User: What surface does this nanobody cover on its target, CCR4-NOT transcription complex subunit 9 from Pentapetalae?

Target: MEMGSELSKTVEFVATFIVQKILLDDVGLDYICTTAERFFAVGRVLGNMVAAIIDQPSSRLLKHIIRCYLRLSDNPRACDALRSCLPDMLRDATFSTCLREDQTTRRWLQQLLHNVGVSRVPTLQAGAGFDHMLVS

Starting nanobody: QVQLQESGGGLVQAGGSLRLSCAASGTISSIDVMGWYRQAPGKERELVAGIFSGGTALYADSVKSRFTISRDNAKNTVYLQMNSLKPEDTAVYYCAALLWRTTVYDYWGQGTQVTVSS

Structure prediction before any mutation:
């Protein structure tokens, strides 16, 4: 289903590196974030990669994935979108062991979570009354 | 499970307007992104517009300034206002719900035909 999944994972890993290179350029970031088709394509690639490495976490691959999301969060519209669609596995402890000895990636993840959490816009904001949804 | 019900398609003259609706039901609290896709005969399905639960909207270049996507979170309904319609907009329009936070799933409606006559 994920096919002969080693080949599929390899293709998605390559796509992630290409996406990162495009996003690190200011014109590339704007290009990706300006139209629905490009943003959705990038979002799907990154989400697929997060899901694909759950069973065999890779600090190296996770570094590239997180760098891409962090770069996306530099664009205000993309950051707003990420508040609602950033994978939960990046928001919880799923990859904590994988990142134990990668201080740089942990810093990037902390910054990413800060960026997407700074302007908390909860799904239930109007009816929830949660004062726990603070800037951390 | 998410079920999607589209409405609002039809036949319209070039230059005219239509408003599509898509009501979502089922496990709605996990829907992060809703969008509209279209597929013309002999062509691949293409993304037209998407909207995130926080209200951010994105558009395909071909429909920018003519189409507006909006979302009513209370009704779990997404709308596509299509103005200045062209014959090239003729397609079956599909609503999609994307569950990106927990999985990378797409749920699809059955589609509604939009036909723009010249």
């Amino acid at each position: 289903m994920e096919m002969g999944s080693e080949l599929s994972k390899t293709v998605e890993f390559v796509a992630t590196f290409i996406v990162q290179k495009i996003l690190l350029d200011d014109v590339g970031l704007d290009y990706i974030c300006t139209t629905a088709e490009r943003f959705f394509a990038v979002g799907r690639v990154l989400g697929n990669m997060v899901a694909a490495i759950i069973d065999q976490p890779s600090s190296r691959l996770l570094k590239h994935i997180i760098r891409c999301y962090l770069r996306l969060s530099d664009n205000p519209r993309a950051c707003d979108a990420l508040r609602s669609c950033l994978p939960d596995m990046l928001r919880d402890a799923t990859f904590s062991t994988c990142l134990r000895e990668d201080q740089t990636t942990r810093r990037w993840l902390q910054q990413l979570l800060h960026n997407v959490g700074v302007s908390r816009v909860p799904t239930l904001q109007a009816g929830a009354g949660f004062d726990h949804m603070l800037v951390s | 499970q998410v079920q999607l019900q589209e409405s609002g398609g039809g036949l319209v003259q070039a230059g005219g307007s239509l408003r599509l609706s898509c009501a979502a039901s089922g496990t709605i609290s996990s829907i992060d992104v809703m969008g509209w896709y279209r597929q013309a005969p002999g062509k691949e399905r293409e993304l037209v517009a998407g909207i995130f639960s926080g209200g951010t909207a994105l558009y395909a270049d071909s429909v920018k300034s003519r189409f507006t996507i909006s979302r009513d979170n209370a009704k779990n309904t997404v709308y596509l206002q299509m103005n200045s319609l062209k014959p090239e907009d003729t397609a079956v329009y599909y609503c999609a719900a994307l569950l990106w936070r927990t999985t990378v799933y797409d749920y699809w409606g059955q589609g509604t035909q939009v036909t723009v006559s010249s």

Advisor: It covers a mostly helical patch spanning target residues 33–48 and 77–91. The nonpolar A36, F39, F40, A81 and C85 lie there among charged residues such as R44, R77 and D88. Numbering runs sequentially along each chain, with no antibody scheme. All structures and binding effects discussed here are computed, not measured.

User: What does T102→K do in the nanobody's CDR3?

Advisor: It scores about level with the starting design, which is kept. The threonine grazes target D88, whereas the lysine brushes target R77 in a different binding pose. Neither makes a substantial contact.

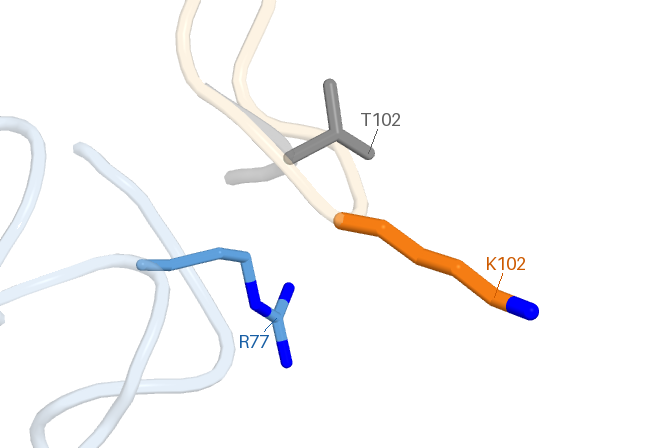
T102→K near target R77, with the old binder laid onto the new pose, the old side chain gray, the new one orange and the target blue. In every panel, a dashed line is a polar contact in that particular model; the description keeps to bonds found in a majority of the models.

User: What about T56→W/A57→W/Y59→H/W100→L?

Advisor: This mutant scores far below the start and has no reliable pose. Originally, CDR2's T56 and A57 meet target R77, Y59 forms a backbone hydrogen bond with target A36, and CDR3's W100 lies against target F40, G43 and C85. Crowding CDR2 or shrinking W100 could each be responsible.

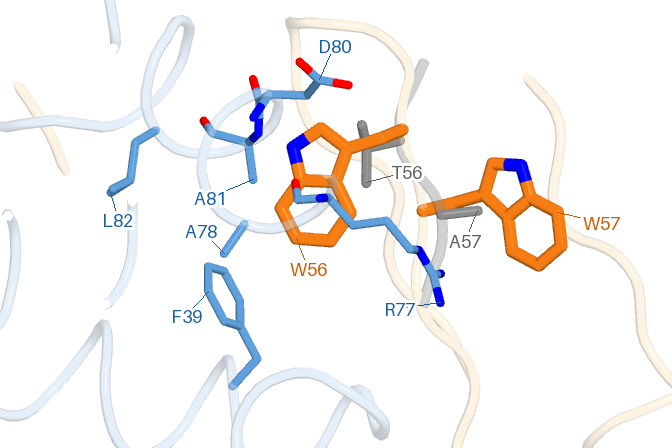
T56→W and A57→W laid onto the earlier pose, near target F39, R77, D80 and A81.

User: And D32→W/F52→L/A57→Y/L98→M?

Advisor: It falls far behind in the prediction, with no dependable placement. In the start, CDR1's D32 touches target C85 and A57 bonds to target R77, while F52 in CDR2 and L98 in CDR3 both press on target F40. With so much altered, no single substitution can be blamed.

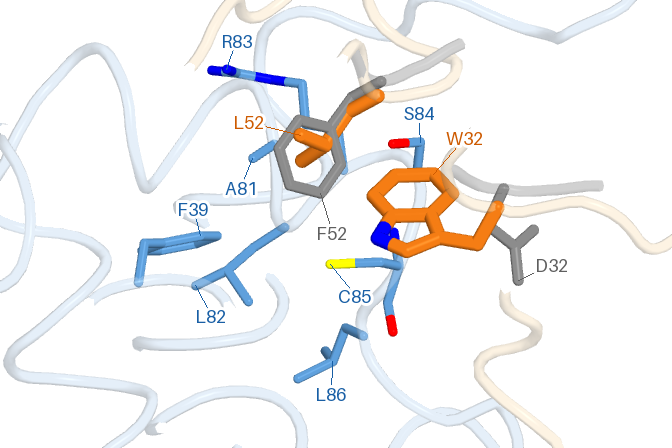
F52→L and D32→W laid onto the earlier pose, near target F39, A81, S84 and C85.

User: How does A57→D fare alone?

Advisor: It comes out about even and is not adopted. Aspartate keeps the backbone hydrogen bond to target R77 and adds a salt bridge to it. The cost of stripping water from both charges may offset that attraction.

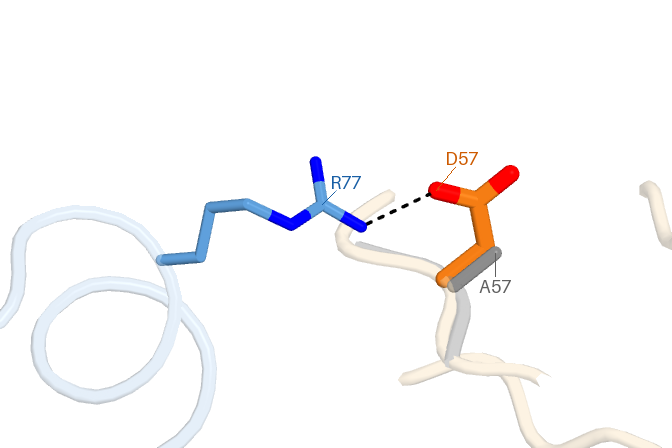
A57→D beside target R77.

User: What happens with D106→L in CDR3?

Advisor: The mutant scores far below the start. The aspartate forms a salt bridge with target R44, which leucine cannot do, and the pose becomes uncertain. That charge pair probably helps anchor the loop.

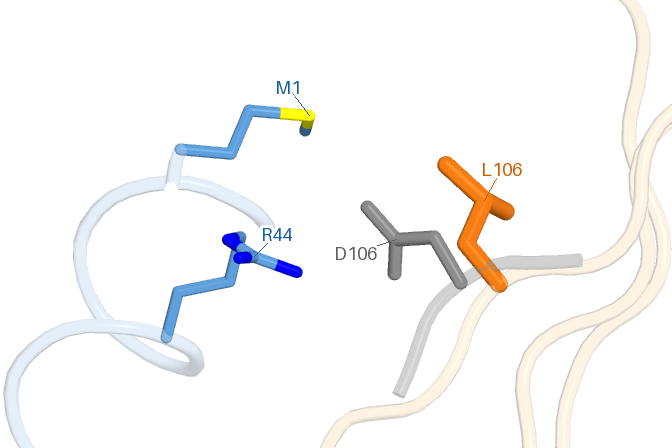
D106→L with target M1 and R44.

User: And R101→D, in the same loop?

Advisor: It comes out behind in the prediction. The arginine lies along target S84, C85, D88 and R91, holding D88 by a salt bridge and a backbone hydrogen bond. Aspartate would likely repel D88, and the nanobody adopts another pose, where this residue makes a backbone hydrogen bond with target R77.

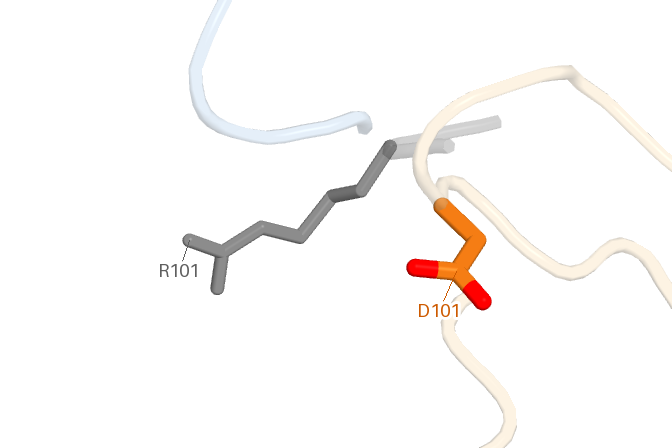
R101→D with the old binder laid onto the new pose and no target residue close enough to draw.

User: What does F52→L/S53→T/L58→I/D106→Q give?

Advisor: It scores below the start, in a different pose. L52 retains target F40 and meets E37, but gives up F39, A81 and C85. I58 trades target A36 and F39 for F40, and T53 loses a faint touch on target S84. Q106 hydrogen-bonds to S84 in place of the R44 salt bridge. Any of these losses could contribute.

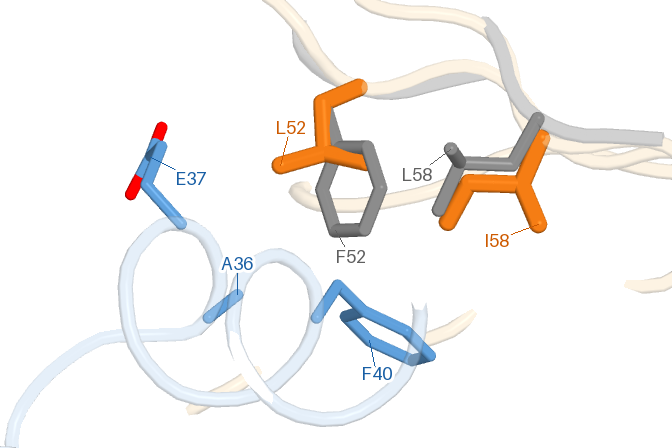
F52→L and L58→I near target A36, E37 and F40, with the old binder laid onto the new pose.

User: How about D32→N/V33→W/W100→L/R101→Q?

Advisor: The prediction puts it far behind, without a trustworthy pose. It alters D32's contact with target C85, adds bulk where CDR1's V33 meets target F40, shrinks W100 and removes the charge that pairs with target D88. These effects cannot be separated.

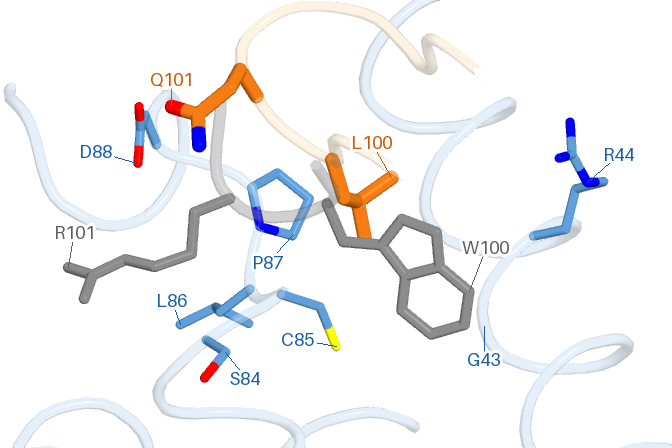
R101→Q and W100→L near target G43, R44, C85 and D88.

User: What does I28→T do in CDR1?

Advisor: It scores above the start and becomes the best design so far. Neither residue touches the target consistently, and elsewhere the nanobody's T56 loses its packing against target R77. The contacts do not explain the gain.

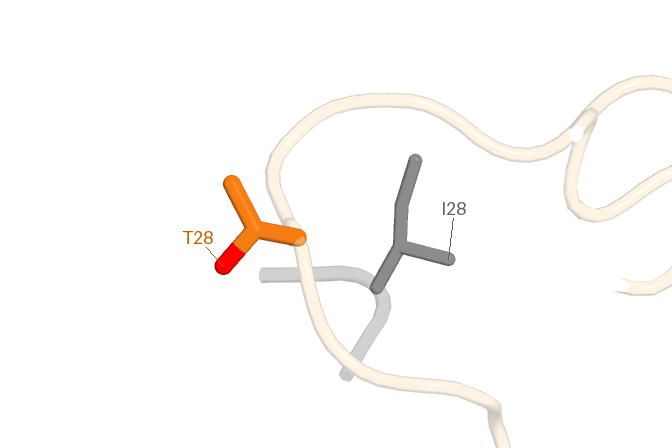
I28→T with the old binder laid onto the new pose and no target residue within drawing range.

User: With T28 in place, what about L98→M?

Advisor: This comes out ahead in the prediction, so the best design so far now carries T28 and M98. Both leucine and methionine rest against target F40. The flexible, unbranched methionine may fit the aromatic ring more closely.

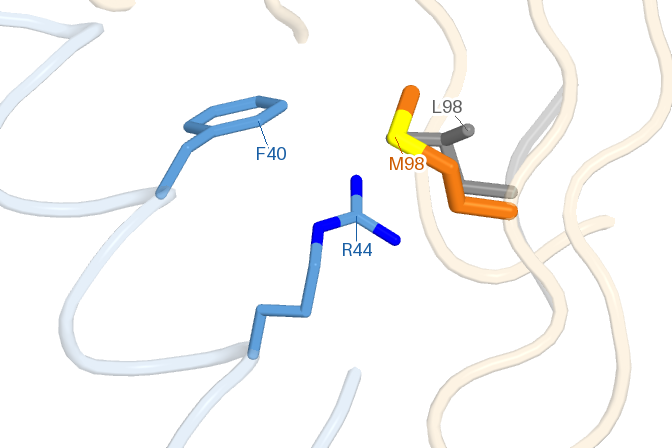
L98→M beside target F40 and R44.

User: What does T102→K do on this background?

Advisor: Here it scores far below the best design so far. The pose changes again, exchanging a light touch on target D88 for glancing contacts with target P76 and R77. Lysine seems to favor another placement on both backgrounds, which may cost more when it displaces a better arrangement.

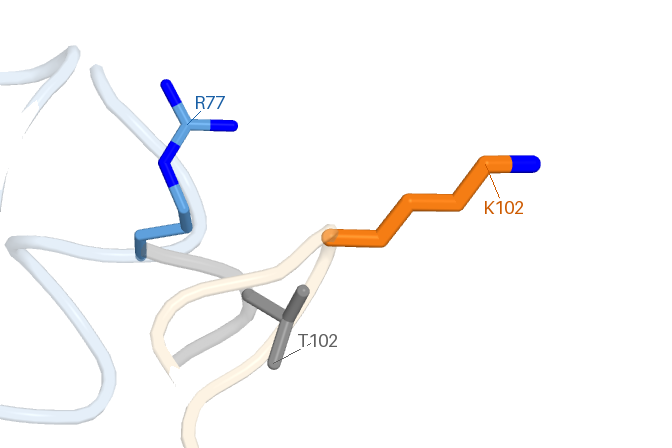
T102→K near target R77, with the old binder laid onto the new pose.

User: And L58→N in CDR2?

Advisor: It lands far behind in the prediction, and no pose is convincing. In the best design so far, leucine nestles against target A36, F39 and R77. A polar amide probably suits that largely nonpolar spot poorly.

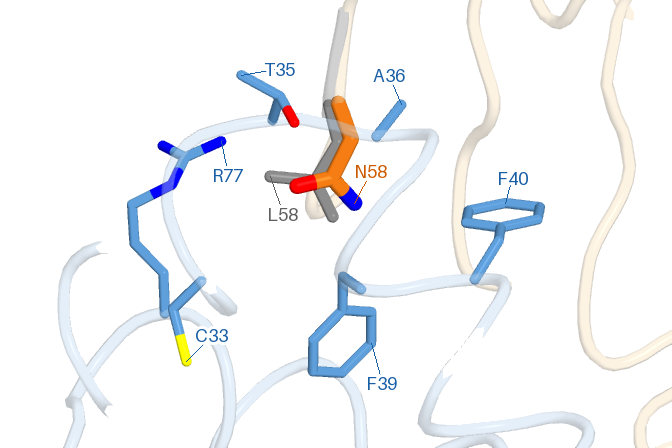
L58→N laid onto the earlier pose, near target A36, F39, F40 and R77.

User: What about nearby T56→N?

Advisor: The mutant scores far below the best design so far. Both residues only skim target R77, D80 and A81, but the pose shifts. Hydrogen bonds disappear from the nanobody's S53 to target S84, from Y59 to target A36, and from framework K64 to the backbone of target T34. The branched threonine may help keep CDR2 in position.

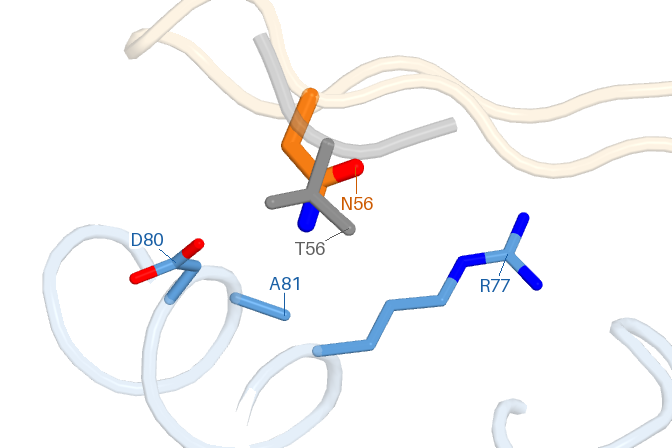
T56→N beside target R77, D80 and A81.

User: How does T103→S in CDR3 compare?

Advisor: It scores about the same, and threonine stays. Neither side chain has a lasting contact with the target, so losing a methyl group plausibly matters little.

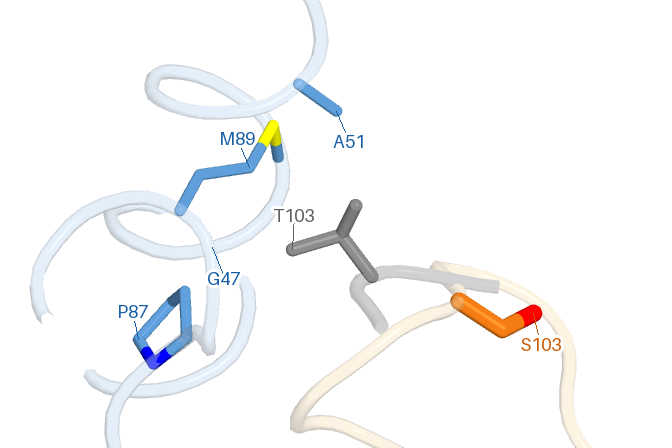
T103→S with target G47, A51, P87 and M89.

User: And L58→I?

Advisor: It comes out behind in the prediction. Isoleucine keeps target A36 and F39 but loses R77. Together with the asparagine result, this suggests that the site needs leucine's shape as well as its nonpolar character.

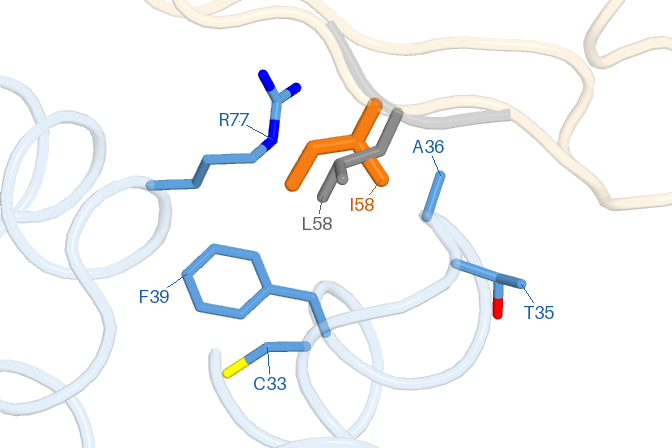
L58→I near target A36, F39 and R77.

User: What does S53→Q/T56→S/M98→L/W100→F do?

Advisor: It scores far below the best design so far, with its placement unresolved. It changes the serine bonded to target S84, trims T56, undoes the methionine gain and shrinks the ring covering target F40, R44 and C85. Only position 98 has been compared in isolation.

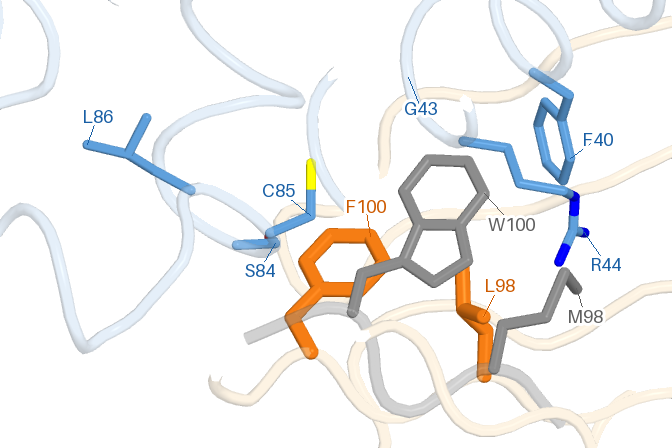
W100→F and M98→L laid onto the earlier pose, near target F40, R44 and C85.

User: What about F52→Y?

Advisor: The prediction leaves it far behind, lacking a credible pose. Phenylalanine sits among target F39, F40, A81, S84 and C85. Tyrosine adds only a hydroxyl, but this enclosed spot may offer it neither room nor a hydrogen-bond partner.

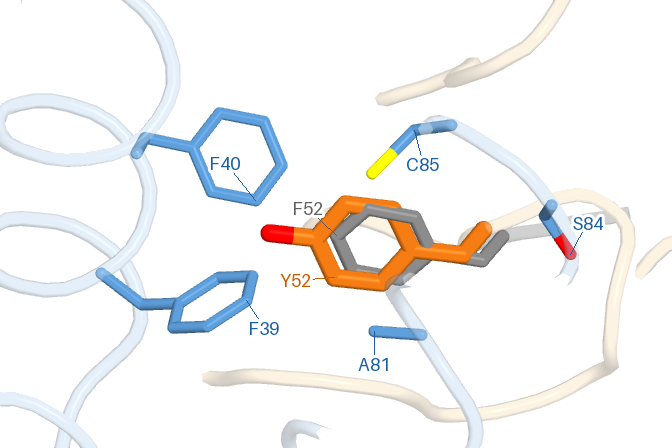
F52→Y laid onto the earlier pose, among target F39, F40, A81, S84 and C85.

User: And S53→Y/A57→D/L99→F/T103→G?

Advisor: This mutant scores above the best design so far and replaces it. D57 adds a salt bridge with target R77 while keeping the backbone bond. Y53 only grazes target S84, losing serine's hydrogen bond, and CDR3 positions 99 and 103 make no steady contact before or after. Since A57→D alone was neutral on the starting design, the salt bridge cannot simply be credited.

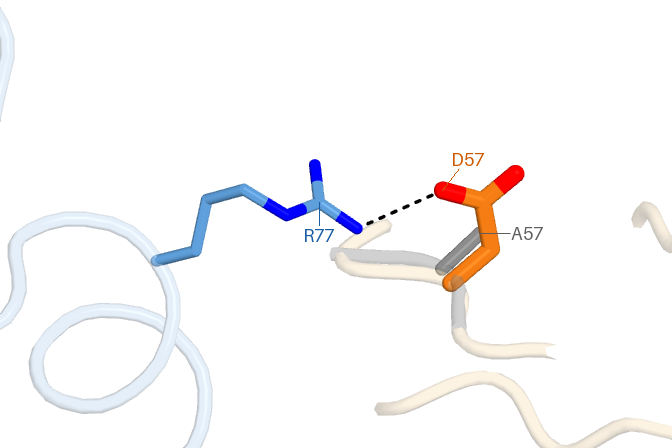
A57→D next to target R77.

User: Which design is best overall?

Advisor: The one carrying I28→T/S53→Y/A57→D/L98→M/L99→F/T103→G, which scores far above the start and has a confidently predicted interface.

Its sequence: QVQLQESGGGLVQAGGSLRLSCAASGTTSSIDVMGWYRQAPGKERELVAGIFYGGTDLYADSVKSRFTISRDNAKNTVYLQMNSLKPEDTAVYYCAAMFWRTGVYDYWGQGTQVTVSS

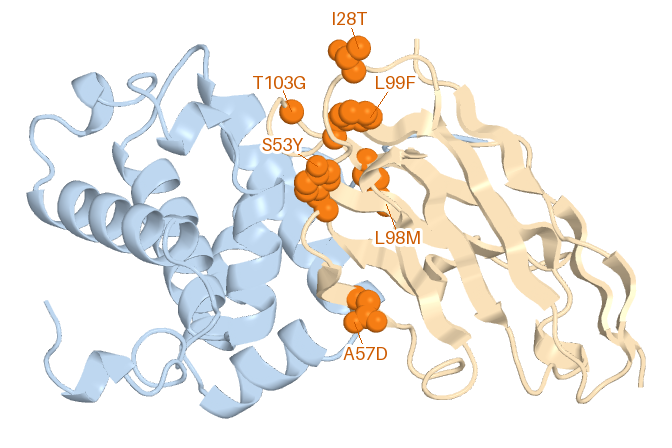
The whole final complex, with the target pale blue, the binder pale orange and the side chains that differ from the start as orange spheres.

User: What does this target want from a binder?

Advisor: The predictions favor nonpolar cover around target F40, supplied by the nanobody's V33, L47, F52, M98 and W100, with L58 against target A36 and F39. Single substitutions support phenylalanine at 52, leucine at 58 and methionine at 98. W100 looks worth keeping, though it was only changed in combinations.

Around that core, they favor complementary charges: the nanobody's D106 against target R44, and R101 against target D88. D57 suits target R77, but its own benefit is unproven. Hydrogen bonds from the nanobody's G54, Y59, K64 and Y37 reach target S84, A36, T34 and R44, respectively. Threonine is preferred at 28, 56 and 102, despite limited or no direct contact.

The predictions argue against adding polar groups at 52 or 58, swapping leucine 58 for isoleucine, removing the charge at 106 or reversing it at 101, and introducing N56 or K102, which move the modelled pose.